The surface that the binder covered on its target, an archaeal DUF192 domain-containing protein, was made mostly of loops. It offered proline rings, aromatic side chains and exposed backbone, with charged residues around them. The 64-residue minibinder met it with its second and third helices and the long loop between them.

Target sequence: MLIAALALVGAIPLSERLGGDDGGSGAHEARVTFDLPSGDLRIYCDIADDDFERTKGLMGRSELGDDEGMLFVYGEPRPVTMWMKDTSIPLDIVFISEDMKVIRVYEAPPGTGKPDNELELYPSGQPCLYVVEMNMGLADEHGIGPGTHVEIRT

Starting binder: MKKLKDYTKEEVDNMSEKEIDEQIAQYFKDKGELDEDVDEDADAFKGNIDPKELLKVVLEKAKK

Co-folded model of the target and the binder:
Amino acid sequence: MLIAALALVGAIPLSERLGGDDGGSGAHEARVTFDLPSGDLRIYCDIADDDFERTKGLMGRSELGDDEGMLFVYGEPRPVTMWMKDTSIPLDIVFISEDMKVIRVYEAPPGTGKPDNELELYPSGQPCLYVVEMNMGLADEHGIGPGTHVEIRT
Amino acid sequence: MKKLKDYTKEEVDNMSEKEIDEQIAQYFKDKGELDEDVDEDADAFKGNIDPKELLKVVLEKAKK
Repeated sequence: MLIAALALVGAIPLSERLGGDDGGSGAHEARVTFDLPSGDLRIYCDIADDDFERTKGLMGRSELGDDEGMLFVYGEPRPVTMWMKDTSIPLDIVFISEDMKVIRVYEAPPGTGKPDNELELYPSGQPCLYVVEMNMGLADEHGIGPGTHVEIRT
Repeated sequence: MKKLKDYTKEEVDNMSEKEIDEQIAQYFKDKGELDEDVDEDADAFKGNIDPKELLKVVLEKAKK
């Protein structure tokens, strides 16, 4: 019944009433875990999984916590190319294969203030299923590189 | 057969999505930055860059 469906949707969103501050609904959509001999690194990510969200990425953000990132989702393995257009946060760009292993990592300085044809291009070089962007230097600090196993929970 | 460096930006504006993907794939294959057996049909190279913008950038880089 339409009235019953509207009542369920509009009257009692129980999850919103039970969580005191329901800020968690928009905080972090995914947890990315890099499995490392030295101990796991976990990055809590917003998800970019359509053309608009992926193009926007981290544009306009002035800061990113060291346990925060962005997870780009492509749905099928494909070669991708990333750049730092209008992105002021220095980032590690981490390409992840369908086998859930890191393909490669770039350290990417800010791209603000450069014309498009002067921006560095960061190609995956082979099909990847995900890209993780996180603060620059974390991968080197924790020993993340080609072959690192990754777990993703959404 | 026309080479990427000989296209104008106006000609790029008129390319189909398939043509754009093929040109980008060939550019990276020629540079050794893409494996030769990669399927060019899979919405390749979107990353966080609009494919037409990417092709215009690689066109400029190819002219150098």

All structures and effects described here came from computational prediction, and none was measured. Each mutant was made from the incumbent, meaning the best design up to that point, and mutations always refer to the binder.

The first mutant, G47S, came out behind the starting design in the prediction. Binder Gly47, in the long loop, had made a backbone hydrogen bond to target Tyr74, but with serine the binder could not be placed reliably. Glycine fits spaces and backbone angles that other residues cannot, and either may have mattered here.

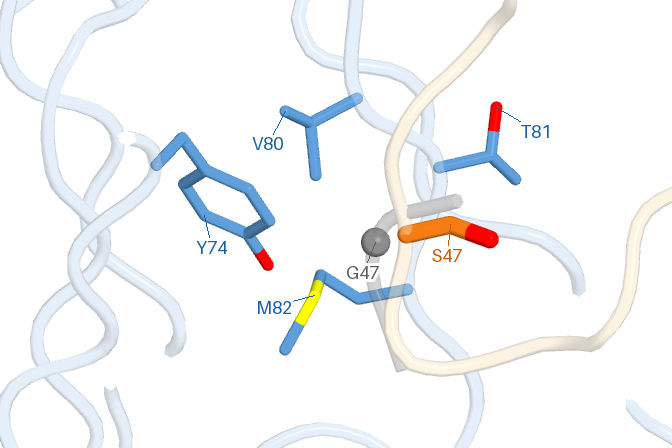
G47S near target Tyr74, Val80, Thr81 and Met82, with the old side chain gray, the new one orange and target residues blue. Here and below, any dashes link polar atoms that lie close in one sampled model; the text goes by what most predictions agree on, which may be fewer bonds.

K46G, one position earlier, was predicted to improve binding and became the incumbent. Binder Lys46 gave up a salt bridge with target Asp51, and the glycine only grazed target Thr81, but neighboring binder Phe45 gained a backbone hydrogen bond with that threonine. A more flexible loop may have settled better against the target backbone, outweighing the additional loss of binder Val38's packing on target Pro127 and binder Glu53's salt bridge with target Lys85.

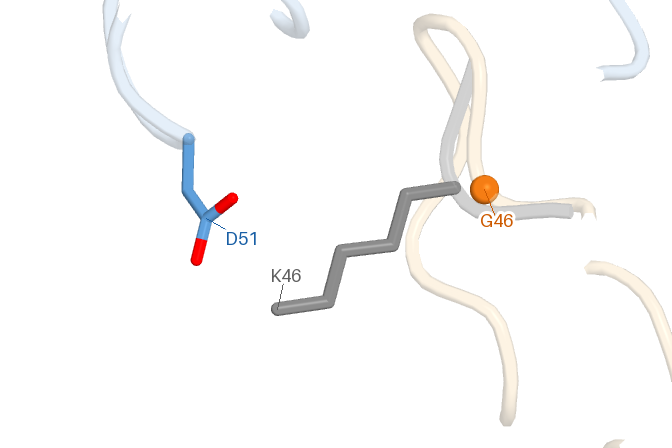
K46G beside target Asp51.

With E33M+D43G+L54V, predicted binding was essentially unchanged, so the incumbent stayed. In the binder loop, Met33 kept the packing on target Pro123 and added a backbone hydrogen bond to target Arg104, while Gly43 lost a faint contact with target Arg78. In the third helix, the shorter Val54 still reached target Thr81 but no longer Leu121. These gains and losses, with others nearby, may have offset one another.

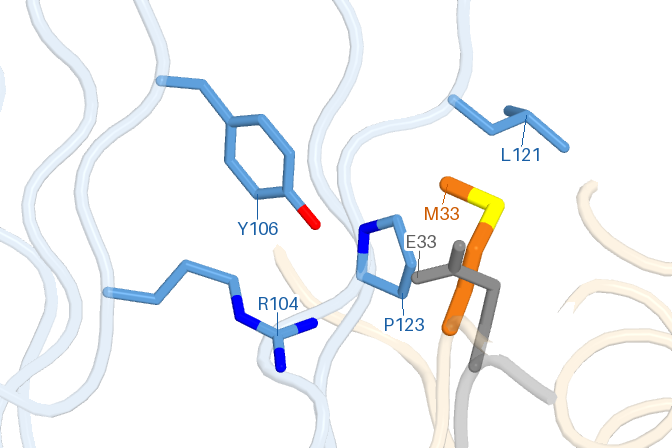
E33M among target Arg104, Tyr106, Leu121 and Pro123.

D43L was predicted to be harmless but no help, and was not kept. Binder Asp43 had only brushed target Arg78, and leucine did no more against target Pro79. Binder Val38 regained target Pro127, while binder Phe45 lost its backbone bond to target Thr81. Simply making this position hydrophobic was apparently not enough.

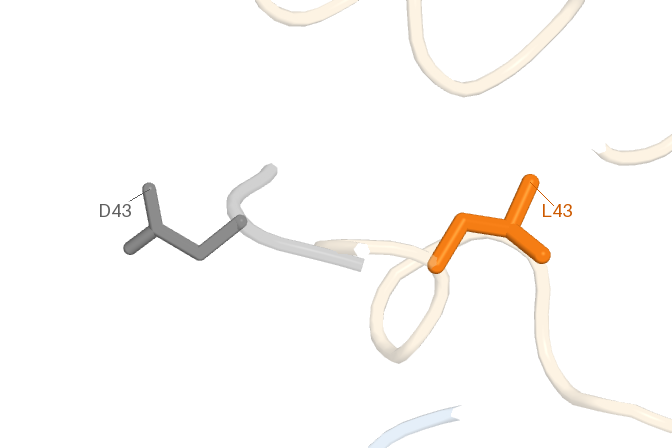
D43L, with the old binder laid onto the new pose.

Predicted binding was reduced by L34I. In the binder loop, Leu34 had rested against target Pro79 and Gly125, whereas isoleucine kept only Gly125. Moving the side-chain branch nearer the backbone probably spoiled the fit to the proline, and a new hydrogen bond from binder Glu60 to target Asn117 did not compensate.

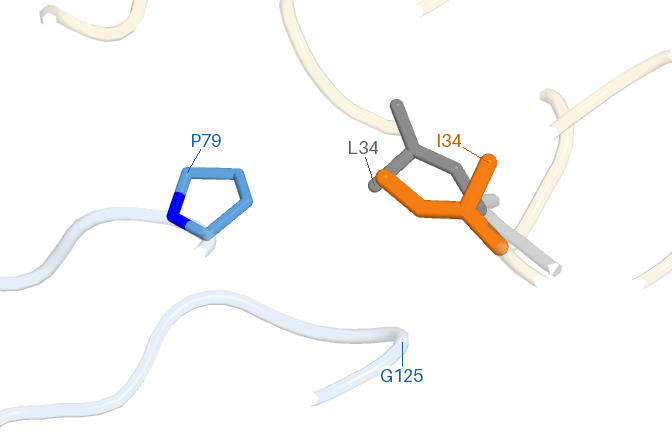
L34I next to target Pro79 and Gly125.

N48Y was predicted to be very harmful. Asn48, in the binder loop, had lain against target Met82 and hydrogen-bonded to the backbone of target Trp83, and its replacement left no trustworthy model of the complex. A small amide can approach a backbone closely, in a way that a bulky ring probably could not imitate.

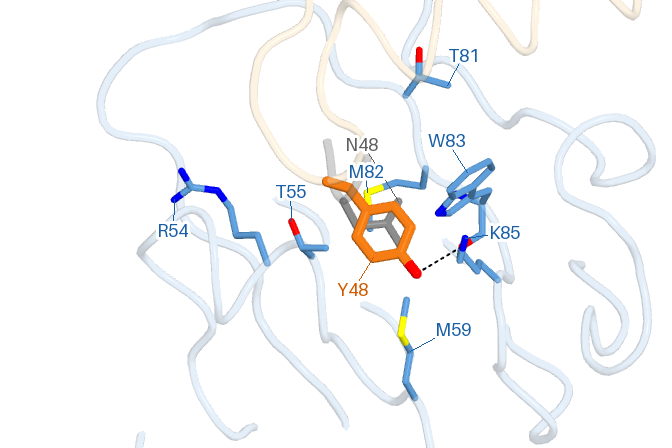
N48Y with target Thr81, Met82, Trp83 and their neighbors.

D43Q came out level with the incumbent in the prediction and was set aside. Glutamine traded the light touch on target Arg78 for packing against target Pro79. Backbone pairing also shifted, as binder Phe45 released target Thr81 and binder Gly46 bonded to target Pro79 and Thr81. New contacts thus did not guarantee a better design.

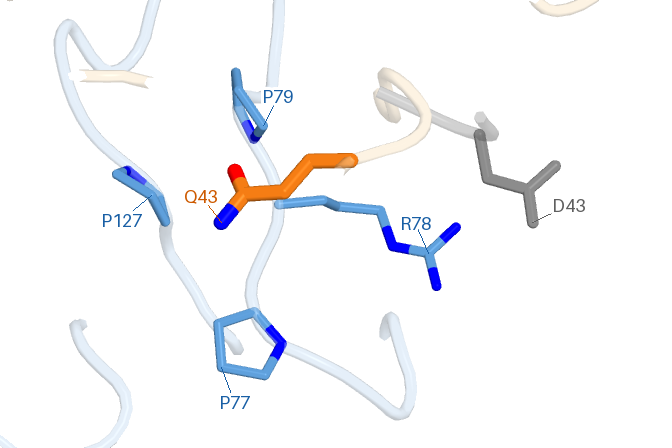
D43Q near target Pro77, Arg78, Pro79 and Pro127, with the old binder laid onto the new pose.

D43Y+V58L was predicted to be helpful, and both mutations joined K46G in the incumbent. Binder Tyr43 lay against target Pro77, Pro79 and Pro127, while Leu58, in the third helix, skimmed target Leu121 just as valine had. Binder Phe45 lost its backbone bond to target Thr81. Aromatic faces stack well on proline rings, and neither leucine nor glutamine had spanned this cluster, so tyrosine was the likelier contributor, although the mutations were not tested separately.

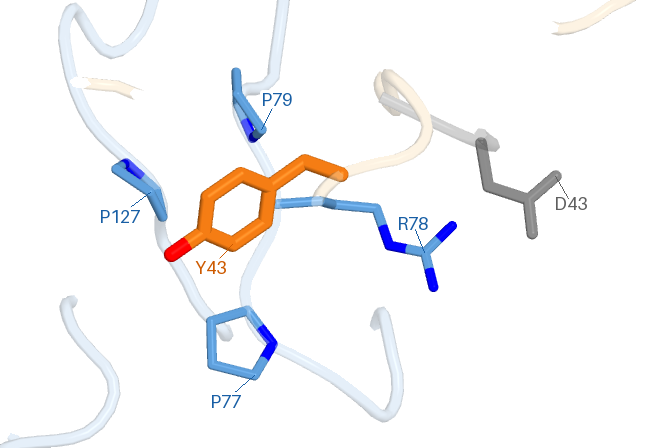
D43Y beside target Pro77, Arg78, Pro79 and Pro127, with the old binder laid onto the new pose.

N48F+I49Y fell far behind in the prediction, with no dependable placement of the binder. Phenylalanine removed the amide that had bonded to the backbone of target Trp83, and tyrosine replaced loop residue Ile49, which had sat against target Thr81 and Trp83. The result echoed N48Y, so it said little about Tyr49 itself.

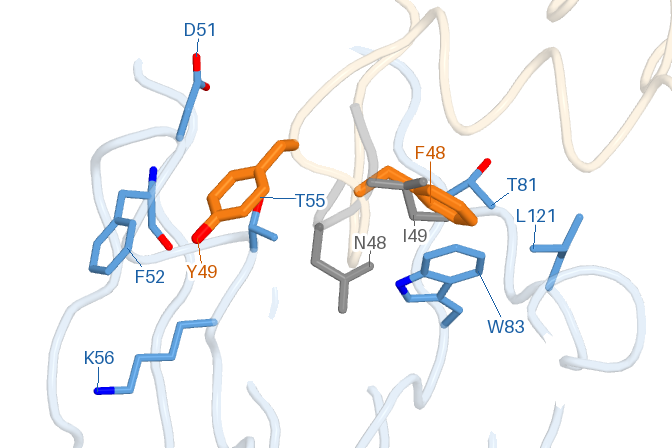
N48F+I49Y laid onto the earlier design's pose, near target Thr55, Thr81, Trp83 and Leu121.

F45Y+G46N+N48W was predicted to impair binding severely, and the modelled complex was again uncertain. In the incumbent, Phe45 had leaned on target Pro79, Gly46 had paired with the backbone of target Pro79 and Thr81, and Asn48 had engaged target Met82 and Trp83. Another large ring at position 48 could have been enough to explain the loss, but the other mutations could not be judged apart from it.

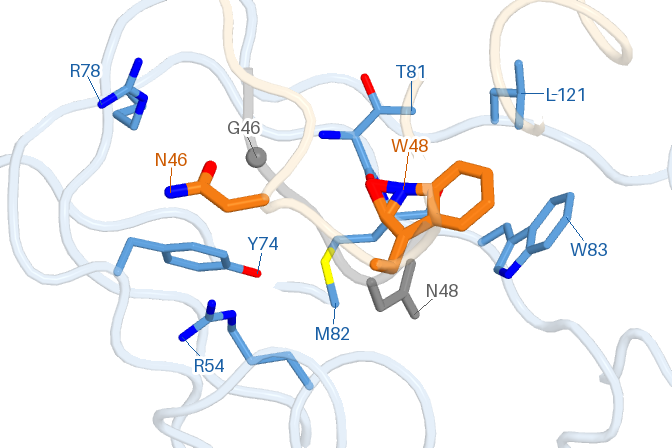
G46N and N48W near target Tyr74, Arg78, Thr81, Met82 and Trp83.

For F28G+N48F, predicted binding was sharply reduced, and no convincing arrangement emerged. Besides replacing binder Asn48, this mutant stripped the second helix of Phe28, which had covered target Thr81 and Pro123. Glycine also tends to destabilize helices, so either mutation, or both, could have been responsible.

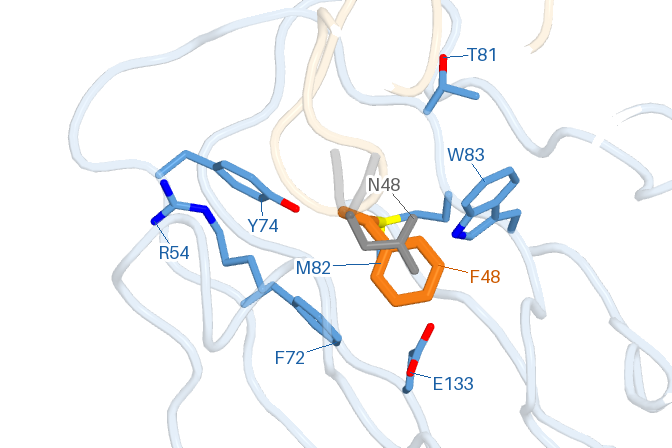
N48F among target Phe72, Tyr74, Met82, Trp83 and Glu133.

F45Y+D50P+K61R came out ahead in the prediction and became the incumbent. Binder Tyr45 kept the contact with target Pro79, extended it to Val80 and Thr81, and hydrogen-bonded to that threonine. Loop residue Pro50 settled against target Thr55, where aspartate had made no lasting contact. In the third helix, Arg61 retained lysine's packing on target Leu121 and its hydrogen bond to the backbone of target Asn117, and also reached the backbone of target Leu119, as suits arginine's broad donor group. Each change was plausibly useful, but none could be credited alone.

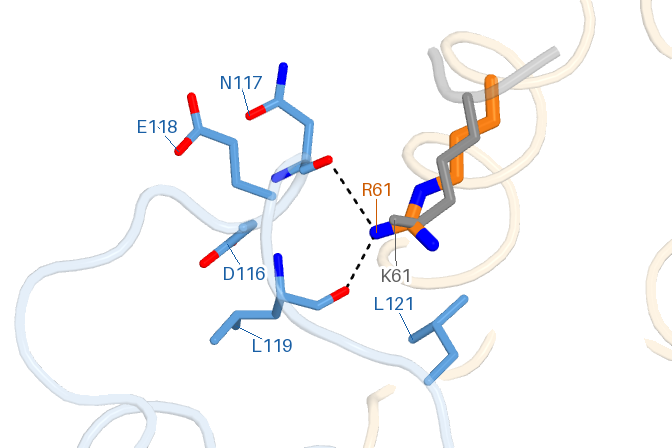
K61R near target Asn117, Leu119 and Leu121.

P50Q was predicted to be harmful, so proline stayed. Binder Gln50 touched target Asp51 and hydrogen-bonded to target Thr55, yet binder Tyr45 and Ile49 both lost their packing on target Thr81. Proline restricts the backbone and may have held these neighbors in place better than glutamine did.

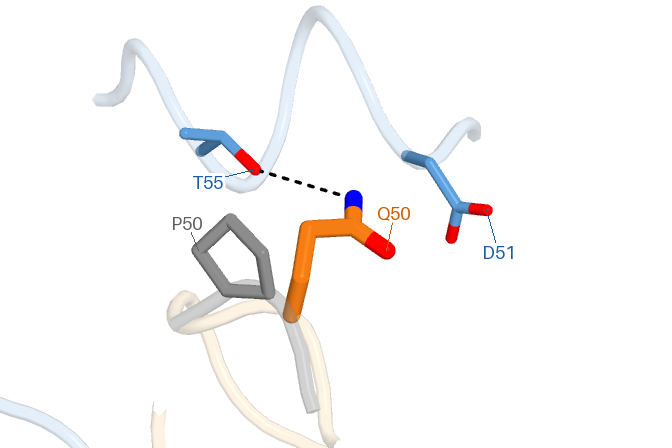
P50Q beside target Asp51 and Thr55.

Y43F came out behind in the prediction. Phenylalanine covered target Pro77, Pro79 and Pro127 just as tyrosine had, while farther away binder Glu53 lost its packing on target Trp83 and its salt bridge with target Lys85. The hydroxyl seemed to matter, but the local contacts did not explain why.

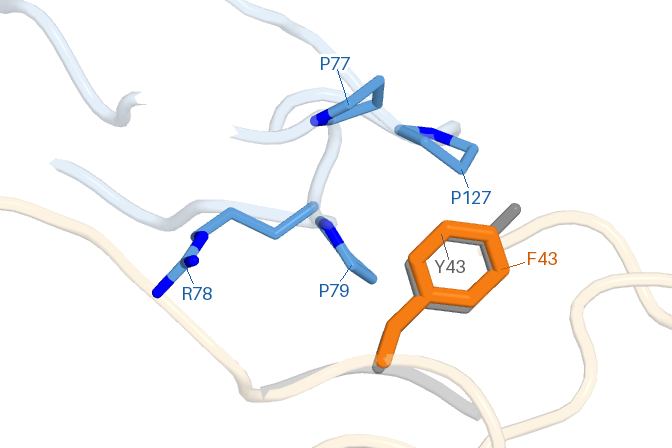
Y43F with target Pro77, Arg78, Pro79 and Pro127.

G46A was predicted to impair binding greatly. Alanine preserved the backbone pairing with target Pro79 and Thr81 and added packing against target Tyr74 and Arg78, but binder Gly47 lost its backbone hydrogen bond to that tyrosine. Even a methyl group may have been enough to push this closely fitted loop out of position.

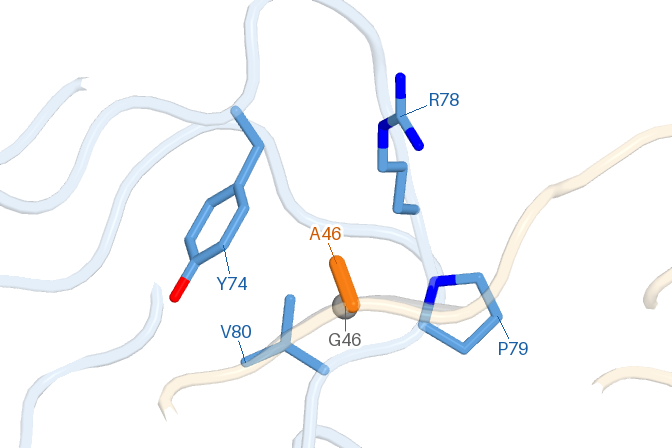
G46A among target Tyr74, Arg78, Pro79 and Val80.

G47M+E53G+L54N ended far behind in the prediction, leaving the binder's position unresolved. It replaced the loop glycine that had bonded to target Tyr74. In the third helix, it removed both Glu53, the partner of target Trp83 and Lys85, and Leu54, which had rested on target Leu121. G47S had already suggested that position 47 was sensitive, although the helix mutations may have added to the damage.

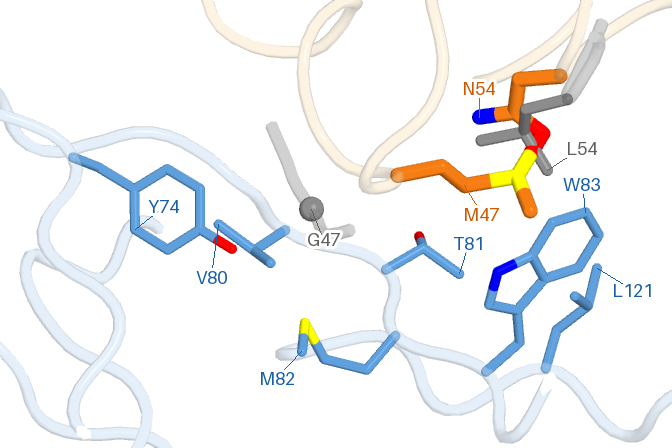
G47M and L54N near target Tyr74, Thr81, Met82, Trp83 and Leu121.

Predicted binding was improved by A25M, which was carried forward. Ala25, in the binder's second helix, had made no consistent contact, whereas methionine reached target Pro79. Binder Asn48 also gained a backbone hydrogen bond with target Thr81. The long, flexible, nonpolar side chain probably filled space that alanine had left open.

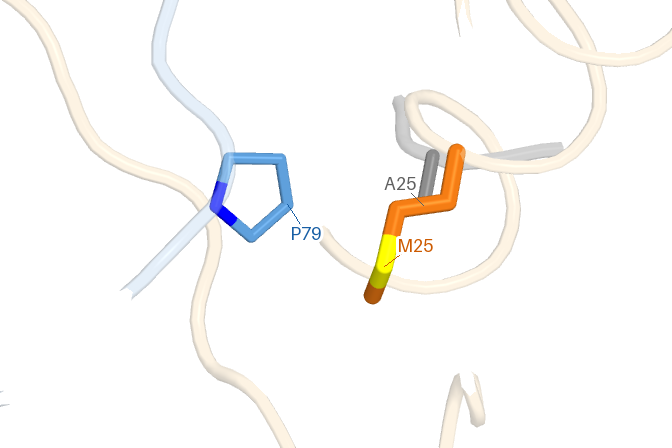
A25M next to target Pro79.

N14K+A44G left predicted binding about the same and was not adopted. Position 14, in the binder's first helix, had no persistent contact with the target as either residue. In the loop, Gly44 only brushed target Arg78 and Pro79, as alanine had, so both positions appeared peripheral.

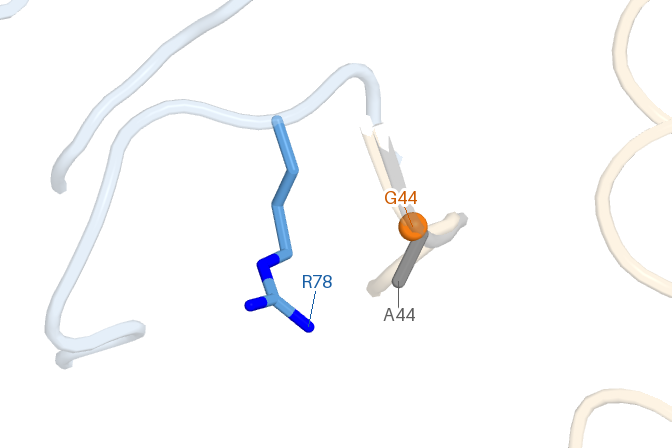
A44G beside target Arg78.

The best design overall therefore carried A25M+D43Y+F45Y+K46G+D50P+V58L+K61R. It came out far ahead of the starting binder in the prediction, and its interface was modelled with confidence.

Final binder: MKKLKDYTKEEVDNMSEKEIDEQIMQYFKDKGELDEDVDEDAYAYGGNIPPKELLKVLLERAKK

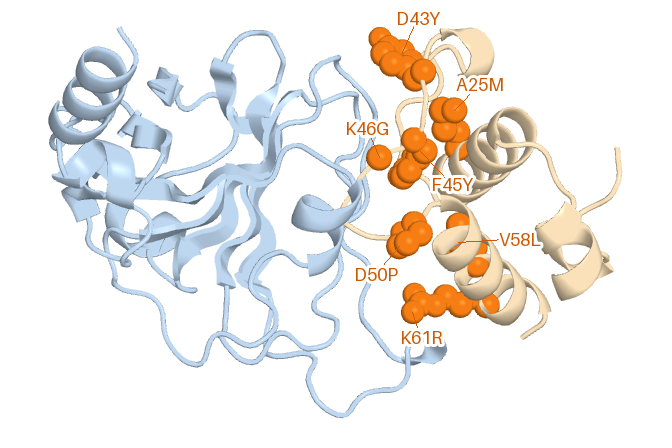
The whole final complex, with the target pale blue, the binder pale orange and side chains that differ from the start as orange spheres.

Against this target, the predictions favored a binder loop lying close along the target backbone from Pro79 to Trp83. That meant glycine at binder positions 46 and 47, whose backbones bonded to target Pro79, Thr81 and Tyr74, and asparagine at 48 to reach the backbone of target Trp83. They also favored covering the target's cluster of Pro77, Pro79 and Pro127, with tyrosine rather than phenylalanine at binder position 43, leucine rather than isoleucine at 34, and methionine at 25. Binder Tyr45, Pro50 and Arg61 were favored as a group, with proline also preferred to glutamine. Binder Phe28, Ile49 and Leu54 supplied nonpolar packing and Glu53 a salt bridge, though none was tested alone.

The predictions argued against even small side chains in place of Gly46 or Gly47, and against aromatic rings at position 48. Above all, they disfavored new side-chain contacts that came at the cost of the loop's close fit to the target.